Student: The target is a DUF3037 domain-containing protein from Gammaproteobacteria, possibly just one domain of it: MNRKVCKYSIIRFQPYADNGEFANIGIVLYVPTSQRLVYKILRPNQHERITDFFKPMNKDFFSNTIQMVQAELERIKNLLEQSAPIQVDLYNELIRPREDIIRYSENRVIVSTDTQKTVDFAKLCQLCDMEI

The starting binder is a nanobody: QVQLQESGGGLVQAGGSLRLSCAASGSISGMVFLGWYRQAPGKLRELVAAIWSLGRIIYADSVKGRFTISRDNAKNTVYLQMNSLKAEDTAVYYCNAYRVPDGKQYDYWGQGTQVTVSS

Predicted complex (target, then binder):
Amino acid sequence: MNRKVCKYSIIRFQPYADNGEFANIGIVLYVPTSQRLVYKILRPNQHERITDFFKPMNKDFFSNTIQMVQAELERIKNLLEQSAPIQVDLYNELIRPREDIIRYSENRVIVSTDTQKTVDFAKLCQLCDMEI
Amino acid sequence: QVQLQESGGGLVQAGGSLRLSCAASGSISGMVFLGWYRQAPGKLRELVAAIWSLGRIIYADSVKGRFTISRDNAKNTVYLQMNSLKAEDTAVYYCNAYRVPDGKQYDYWGQGTQVTVSS
Repeated sequence: MNRKVCKYSIIRFQPYADNGEFANIGIVLYVPTSQRLVYKILRPNQHERITDFFKPMNKDFFSNTIQMVQAELERIKNLLEQSAPIQVDLYNELIRPREDIIRYSENRVIVSTDTQKTVDFAKLCQLCDMEI
Repeated sequence: QVQLQESGGGLVQAGGSLRLSCAASGSISGMVFLGWYRQAPGKLRELVAAIWSLGRIIYADSVKGRFTISRDNAKNTVYLQMNSLKAEDTAVYYCNAYRVPDGKQYDYWGQGTQVTVSS
């Protein structure tokens, strides 16, 4: 049974920098040994929790932001799945701290087996839904 | 259909600078990924620098601190400023743009521009 290191970060929506308020909107998990990235994020139409918390907030602004994050994550996932070596640590660059409306929590590490990765991802998605 | 055209390549001495431009035939403001790749003879094409849809910028380790990627949405143009050029930077440089309208992936490539760094 080979134990594999998995990394994960919570996707945070922080539209206003001056008050420090944010909402957890998703999770990204990365498995370095297999170069697999998986994620779960709120759908663009799941905006009520966010727009109620950040008043006033345009629902189209939130929806468009989610779509852009999804497209970014899909591109990184596809680049990691290519067979050619990648000269850039794409996961680390994704989660690197920035002053932006989309931020990532500090990286966390879990150790799992291949069978356990599906269960661990499901647990992480459940925890994301429960944090607000 | 978006067309990409690179320019600004050429011959330069080691330590010199070049600025590459990539002009797009359409809007780049909705692109998820705008990037530069390079390919030297006998090597695989490699990512050099990229701008993501949310303004994230990444660089290959070999060019960090020497190259700067930028964009001008009003001119639909992406730039690569290359400073402190080395012989190993000699390659054909390709512009790449990527978007996902309505869930369909479109991956656009330029024809490339040659950069040759003499020692």

Where do they meet?

Tutor: Mainly along the target's helical stretch from M68 to L79, and around V88, E93, L94 and R98. Numbering is sequential along each chain, not an antibody scheme. Everything said here about structures and binding is computed, not measured.

Student: What does the first round, S to R at position 53, do?

Tutor: The variant is predicted to bind more weakly. The binder's S53, in CDR2, rests against target M68, and with arginine no reliable pose emerges. The long side chain may lack room.

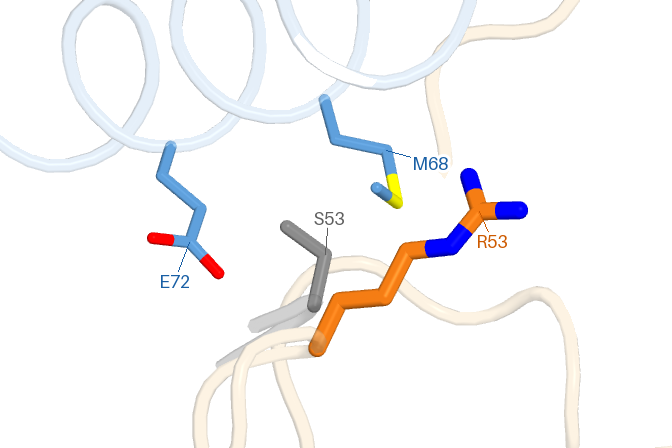
S to R at position 53 near target M68 and E72, with the old side chain gray, the new one orange and target residues blue. These views use one predicted model apiece and draw its polar contacts as dashes; the text counts only contacts that most of the models share.

Student: And R to N at position 56?

Tutor: The modelled interaction gets weaker. This CDR2 arginine forms a salt bridge with target E72 and hydrogen bonds to the backbone of L94 and I102, though it lies against the like-charged R98. Asparagine, perhaps too short and polar to replace those contacts, leaves the placement uncertain.

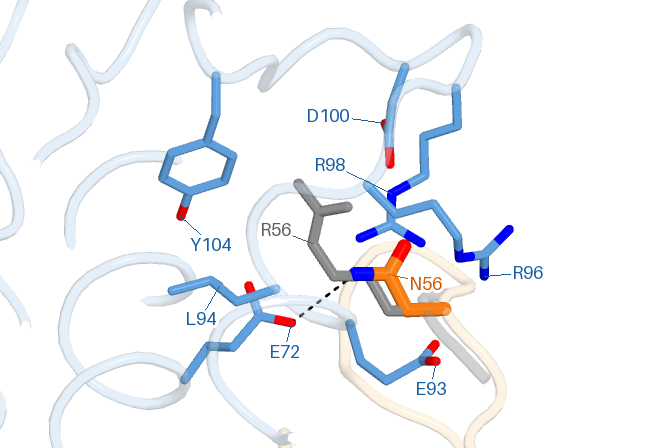
R to N at position 56, with target E72, L94 and R98.

Student: What about F to W at position 33 with D to P at position 107?

Tutor: Predicted binding is far weaker. The binder's F33, in CDR1, lies against target R75 and L79, while D107, in CDR3, pairs with R75's charge. The variant has no dependable pose. Tryptophan may crowd the helix and proline may distort the loop, but their effects can't be separated.

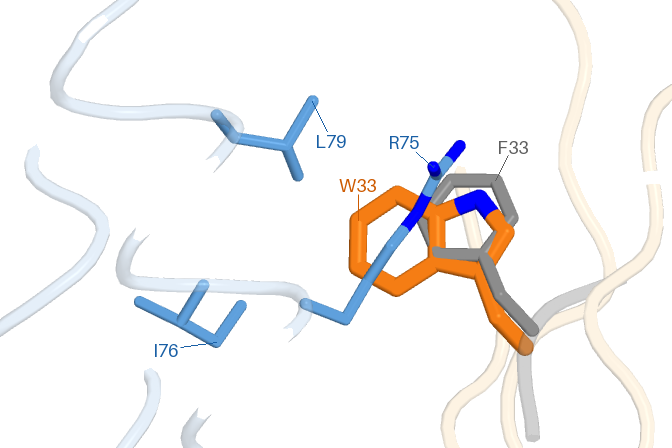
F to W at position 33, with target R75, I76 and L79.

Student: Suppose S to R at position 53 comes with N to V at position 96?

Tutor: That pair is predicted to bind much more weakly, with no convincing pose. Besides disturbing the contact with target M68, it removes the CDR3 asparagine's hydrogen bond to target R75. The drop exceeds that for arginine alone, suggesting that valine adds a cost, at least in this combination.

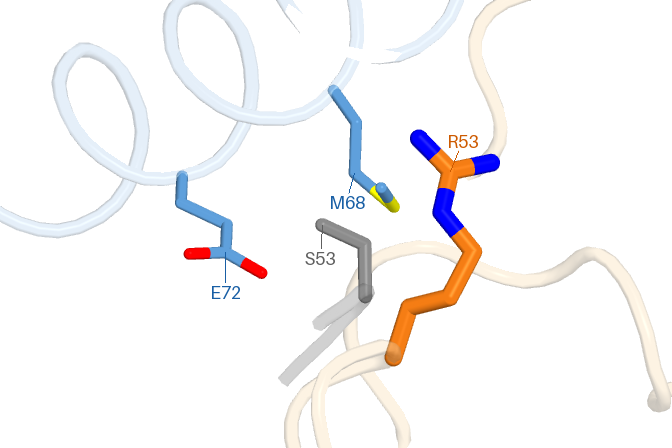
S to R at position 53, with target M68 and E72.

Student: How does L to V at position 54 fare?

Tutor: It weakens the modelled interaction. The CDR2 leucine touches target M68 and I102, while the valine variant can't be placed with confidence. A shorter side chain may not reach that hydrophobic patch.

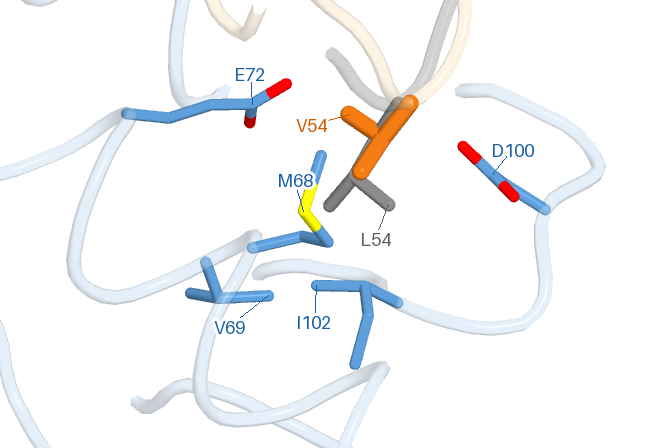
L to V at position 54, with target M68, V69 and I102.

Student: And W to F at position 52?

Tutor: This design is predicted to bind more tightly and becomes the baseline. The CDR2 tryptophan lies against target E72 and I76; phenylalanine keeps both and adds R75. The binder's V32 also reaches E72, and S53 hydrogen-bonds to it through backbone and side chain. The smaller ring probably lets the loops settle against the helix.

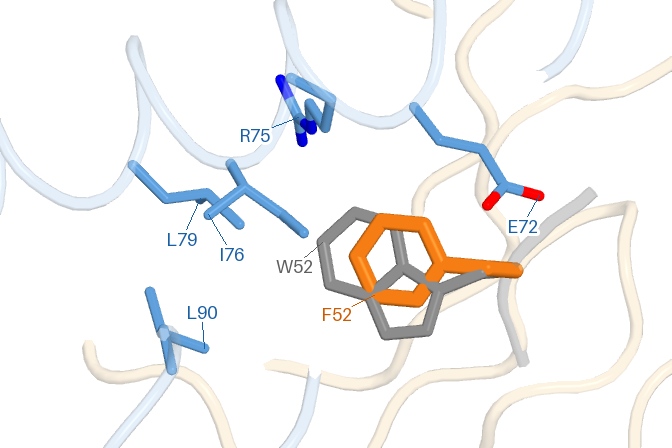
W to F at position 52, with target E72, R75 and I76.

Student: What happens with R to L at position 56?

Tutor: The modelled interaction gets stronger, so leucine is carried forward. In the current baseline, the arginine hydrogen-bonds to the backbone of target L94 and R96 and touches L94, R98 and Y104. Leucine nestles against E93, L94 and R98, although the binder loses its S53 bonds to E72 and its F33 contact with L79. Removing a positive charge beside R98 may help, but asparagine did that too, so hydrophobic packing probably matters.

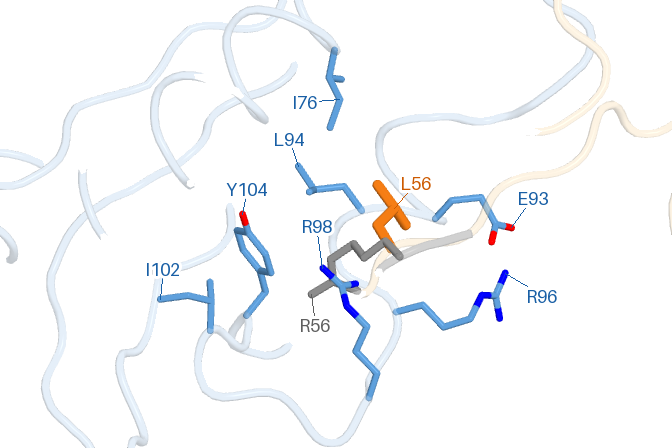
R to L at position 56, with target E93, L94 and R98.

Student: How about F to H at position 52?

Tutor: Predicted binding becomes far weaker. Phenylalanine's fit against target E72, R75 and I76 gives way to an unsettled pose. Histidine is smaller and more polar, and probably covers that largely nonpolar surface poorly.

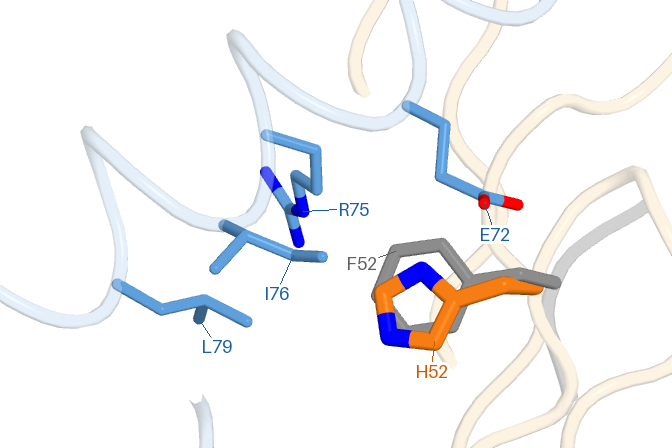
F to H at position 52, laid onto the earlier design's pose, with target E72, R75 and I76.

Student: And F to W at position 33 with I to H at position 58?

Tutor: Together they are predicted to bind much more weakly, and no trustworthy pose remains. In the baseline, the binder's F33 touches target R75, and I58, in CDR2, touches L90 and E93. Both pairs containing this tryptophan fare badly, but histidine's polarity beside L90 could also be responsible.

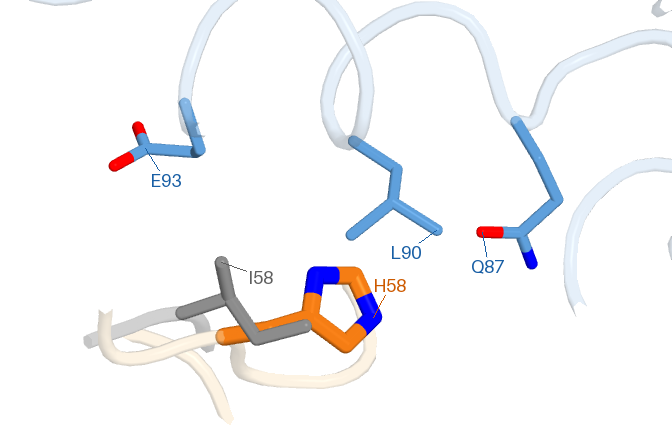
I to H at position 58, with target Q87, L90 and E93.

Student: What does L to V at position 54 do on this baseline?

Tutor: The modelled interaction gets far weaker. Leucine now reaches target M68 and V69, whereas valine touches E72 instead, and the binder's L56 loses target R98. Again, valine seems too short for the hydrophobic patch.

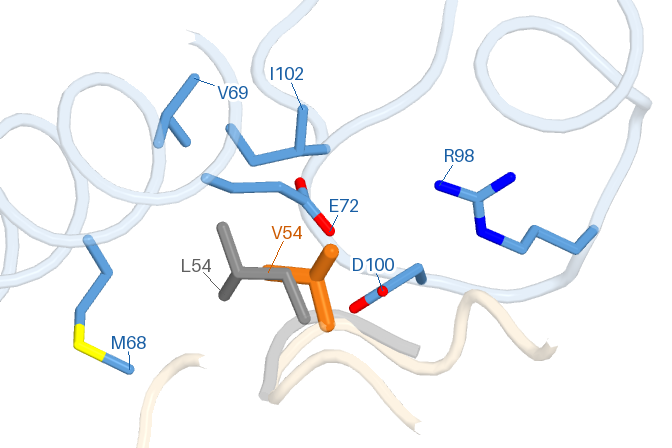
L to V at position 54, with target M68, V69 and E72.

Student: And L to N at position 54?

Tutor: It is predicted to bind more weakly. Asparagine trades target M68 and V69 for hydrogen bonds with E72. Elsewhere, the binder's S53 bonds to E72 and L47 meets L79, but L44 loses A84, F52 loses E72 and L56 loses L94. The new bonds may explain why the drop is smaller than with valine, yet they apparently can't replace leucine's packing.

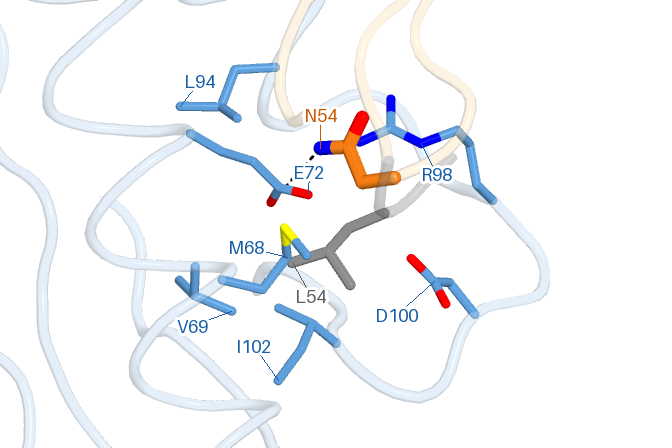
L to N at position 54, with target M68, V69 and E72.

Student: What comes of Q to R at position 105?

Tutor: Predicted binding is about the same, so the baseline stays. This CDR3 glutamine only grazes target N78, and arginine merely brushes E74 and N78. The binder's D107 loses its salt bridge with R75, suggesting that this pairing is dispensable.

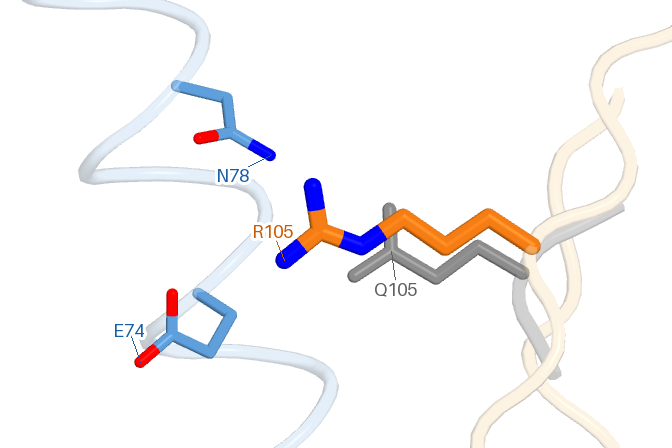
Q to R at position 105, with target E74 and N78.

Student: And F to E at position 33?

Tutor: The modelled interaction hardly changes, and the substitution isn't kept. Glutamate replaces the ring's contact with target R75 by a salt bridge, while the binder's L56 loses E93. Charge pairing and ring packing seem to serve about equally here.

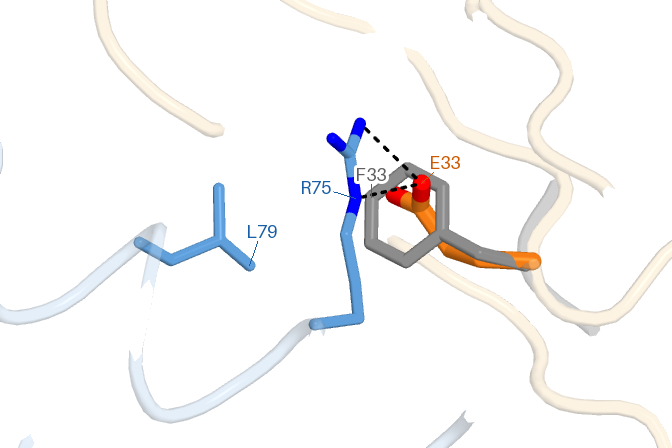
F to E at position 33, with target R75 and L79.

Student: What about V to I at position 32?

Tutor: It leaves predicted binding essentially unchanged, so valine stays. Both side chains sit against target A71 from CDR1, and the extra carbon finds no new partner.

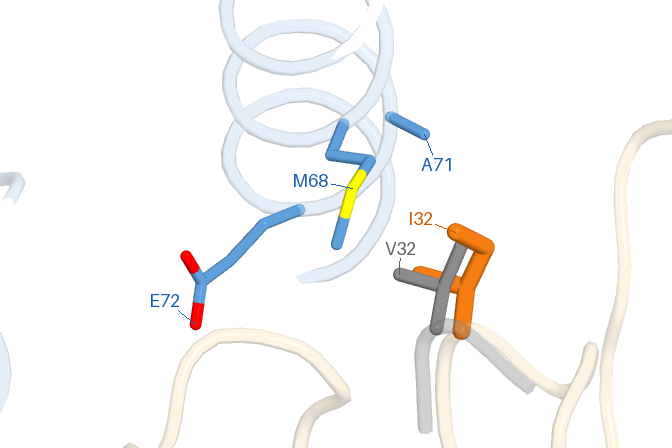
V to I at position 32, with target M68, A71 and E72.

Student: And Y to L at position 59?

Tutor: The prediction shows no real change in binding, and the baseline holds. Either residue at this CDR2 position scarcely reaches target V88, so there is probably little to gain or lose.

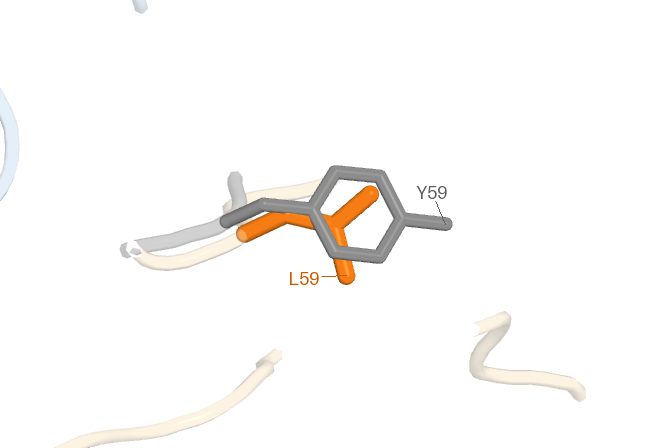
Y to L at position 59, with no target residue close enough to be drawn.

Student: How do V to T at position 32 and Y to W at position 98 fare together?

Tutor: They are predicted to bind more tightly, and both enter the baseline. Threonine keeps valine's contact with target A71. In CDR3, tryptophan extends tyrosine's contact with target R75 to E74. The binder's F33 regains L79, while L56 loses E93 and D107 loses its salt bridge. The broader ring plausibly covers more of the helix, but neither substitution is tested alone, so the credit belongs to the pair.

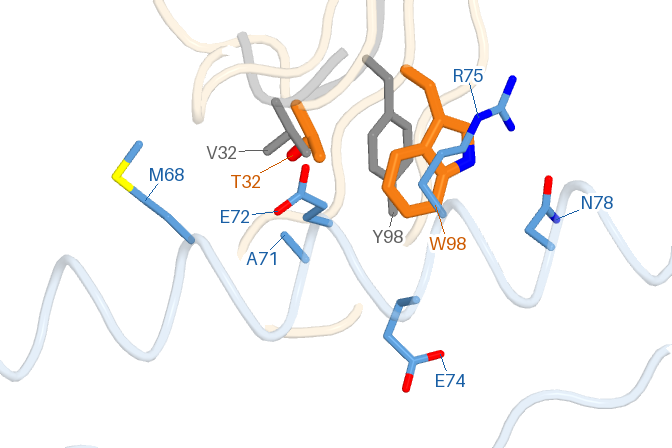
Y to W at position 98 and V to T at position 32, with target A71, E74 and R75.

Student: Which design comes out best overall?

Tutor: The one combining V to T at position 32, W to F at position 52, R to L at position 56 and Y to W at position 98: QVQLQESGGGLVQAGGSLRLSCAASGSISGMTFLGWYRQAPGKLRELVAAIFSLGLIIYADSVKGRFTISRDNAKNTVYLQMNSLKAEDTAVYYCNAWRVPDGKQYDYWGQGTQVTVSS

It is predicted to bind far more tightly than the starting nanobody, with moderate confidence in the modelled interface.

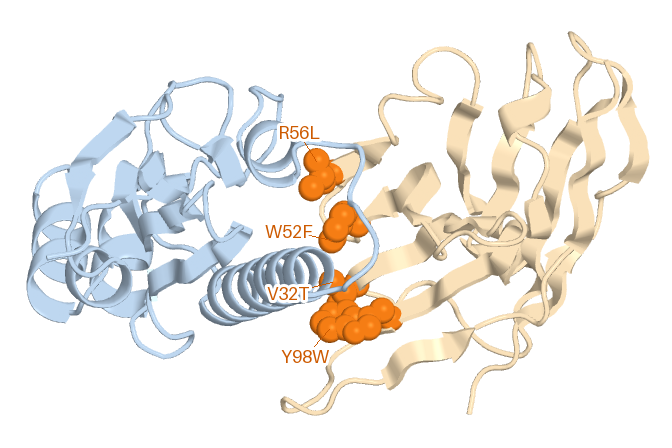
The whole final complex, with the target pale blue, the binder pale orange and side chains that differ from the start as orange spheres.

Student: So what does this target want from a binder?

Tutor: The predictions favor a hydrophobic CDR2: phenylalanine at position 52 against target E72, R75 and I76, leucine at 54 reaching M68 and V69, and leucine at 56 against L94 and R98. Small serine at 53 and isoleucine at 58 are worth keeping.

They also favor surrounding target R75, with the binder's F33 and W98 lying against it and N96 and framework Y37 hydrogen-bonding to it. Tryptophan at 98 is supported only together with threonine at 32. Framework contacts complete the modelled site, untested by substitution: L44 with target A84, E46 and D61 with Q87, and K64 with E93.

Glutamate at 33 and isoleucine at 32 appear tolerated, and the substitutions at peripheral 59 and 105 matter little. The predictions argue against histidine at 52, arginine at 53, valine or asparagine at 54, and asparagine at 56. Tryptophan at 33, histidine at 58, valine at 96 and proline at 107 are suspect, though seen only in pairs. Above all, they discourage giving up snug hydrophobic packing in CDR2 for extra hydrogen bonds.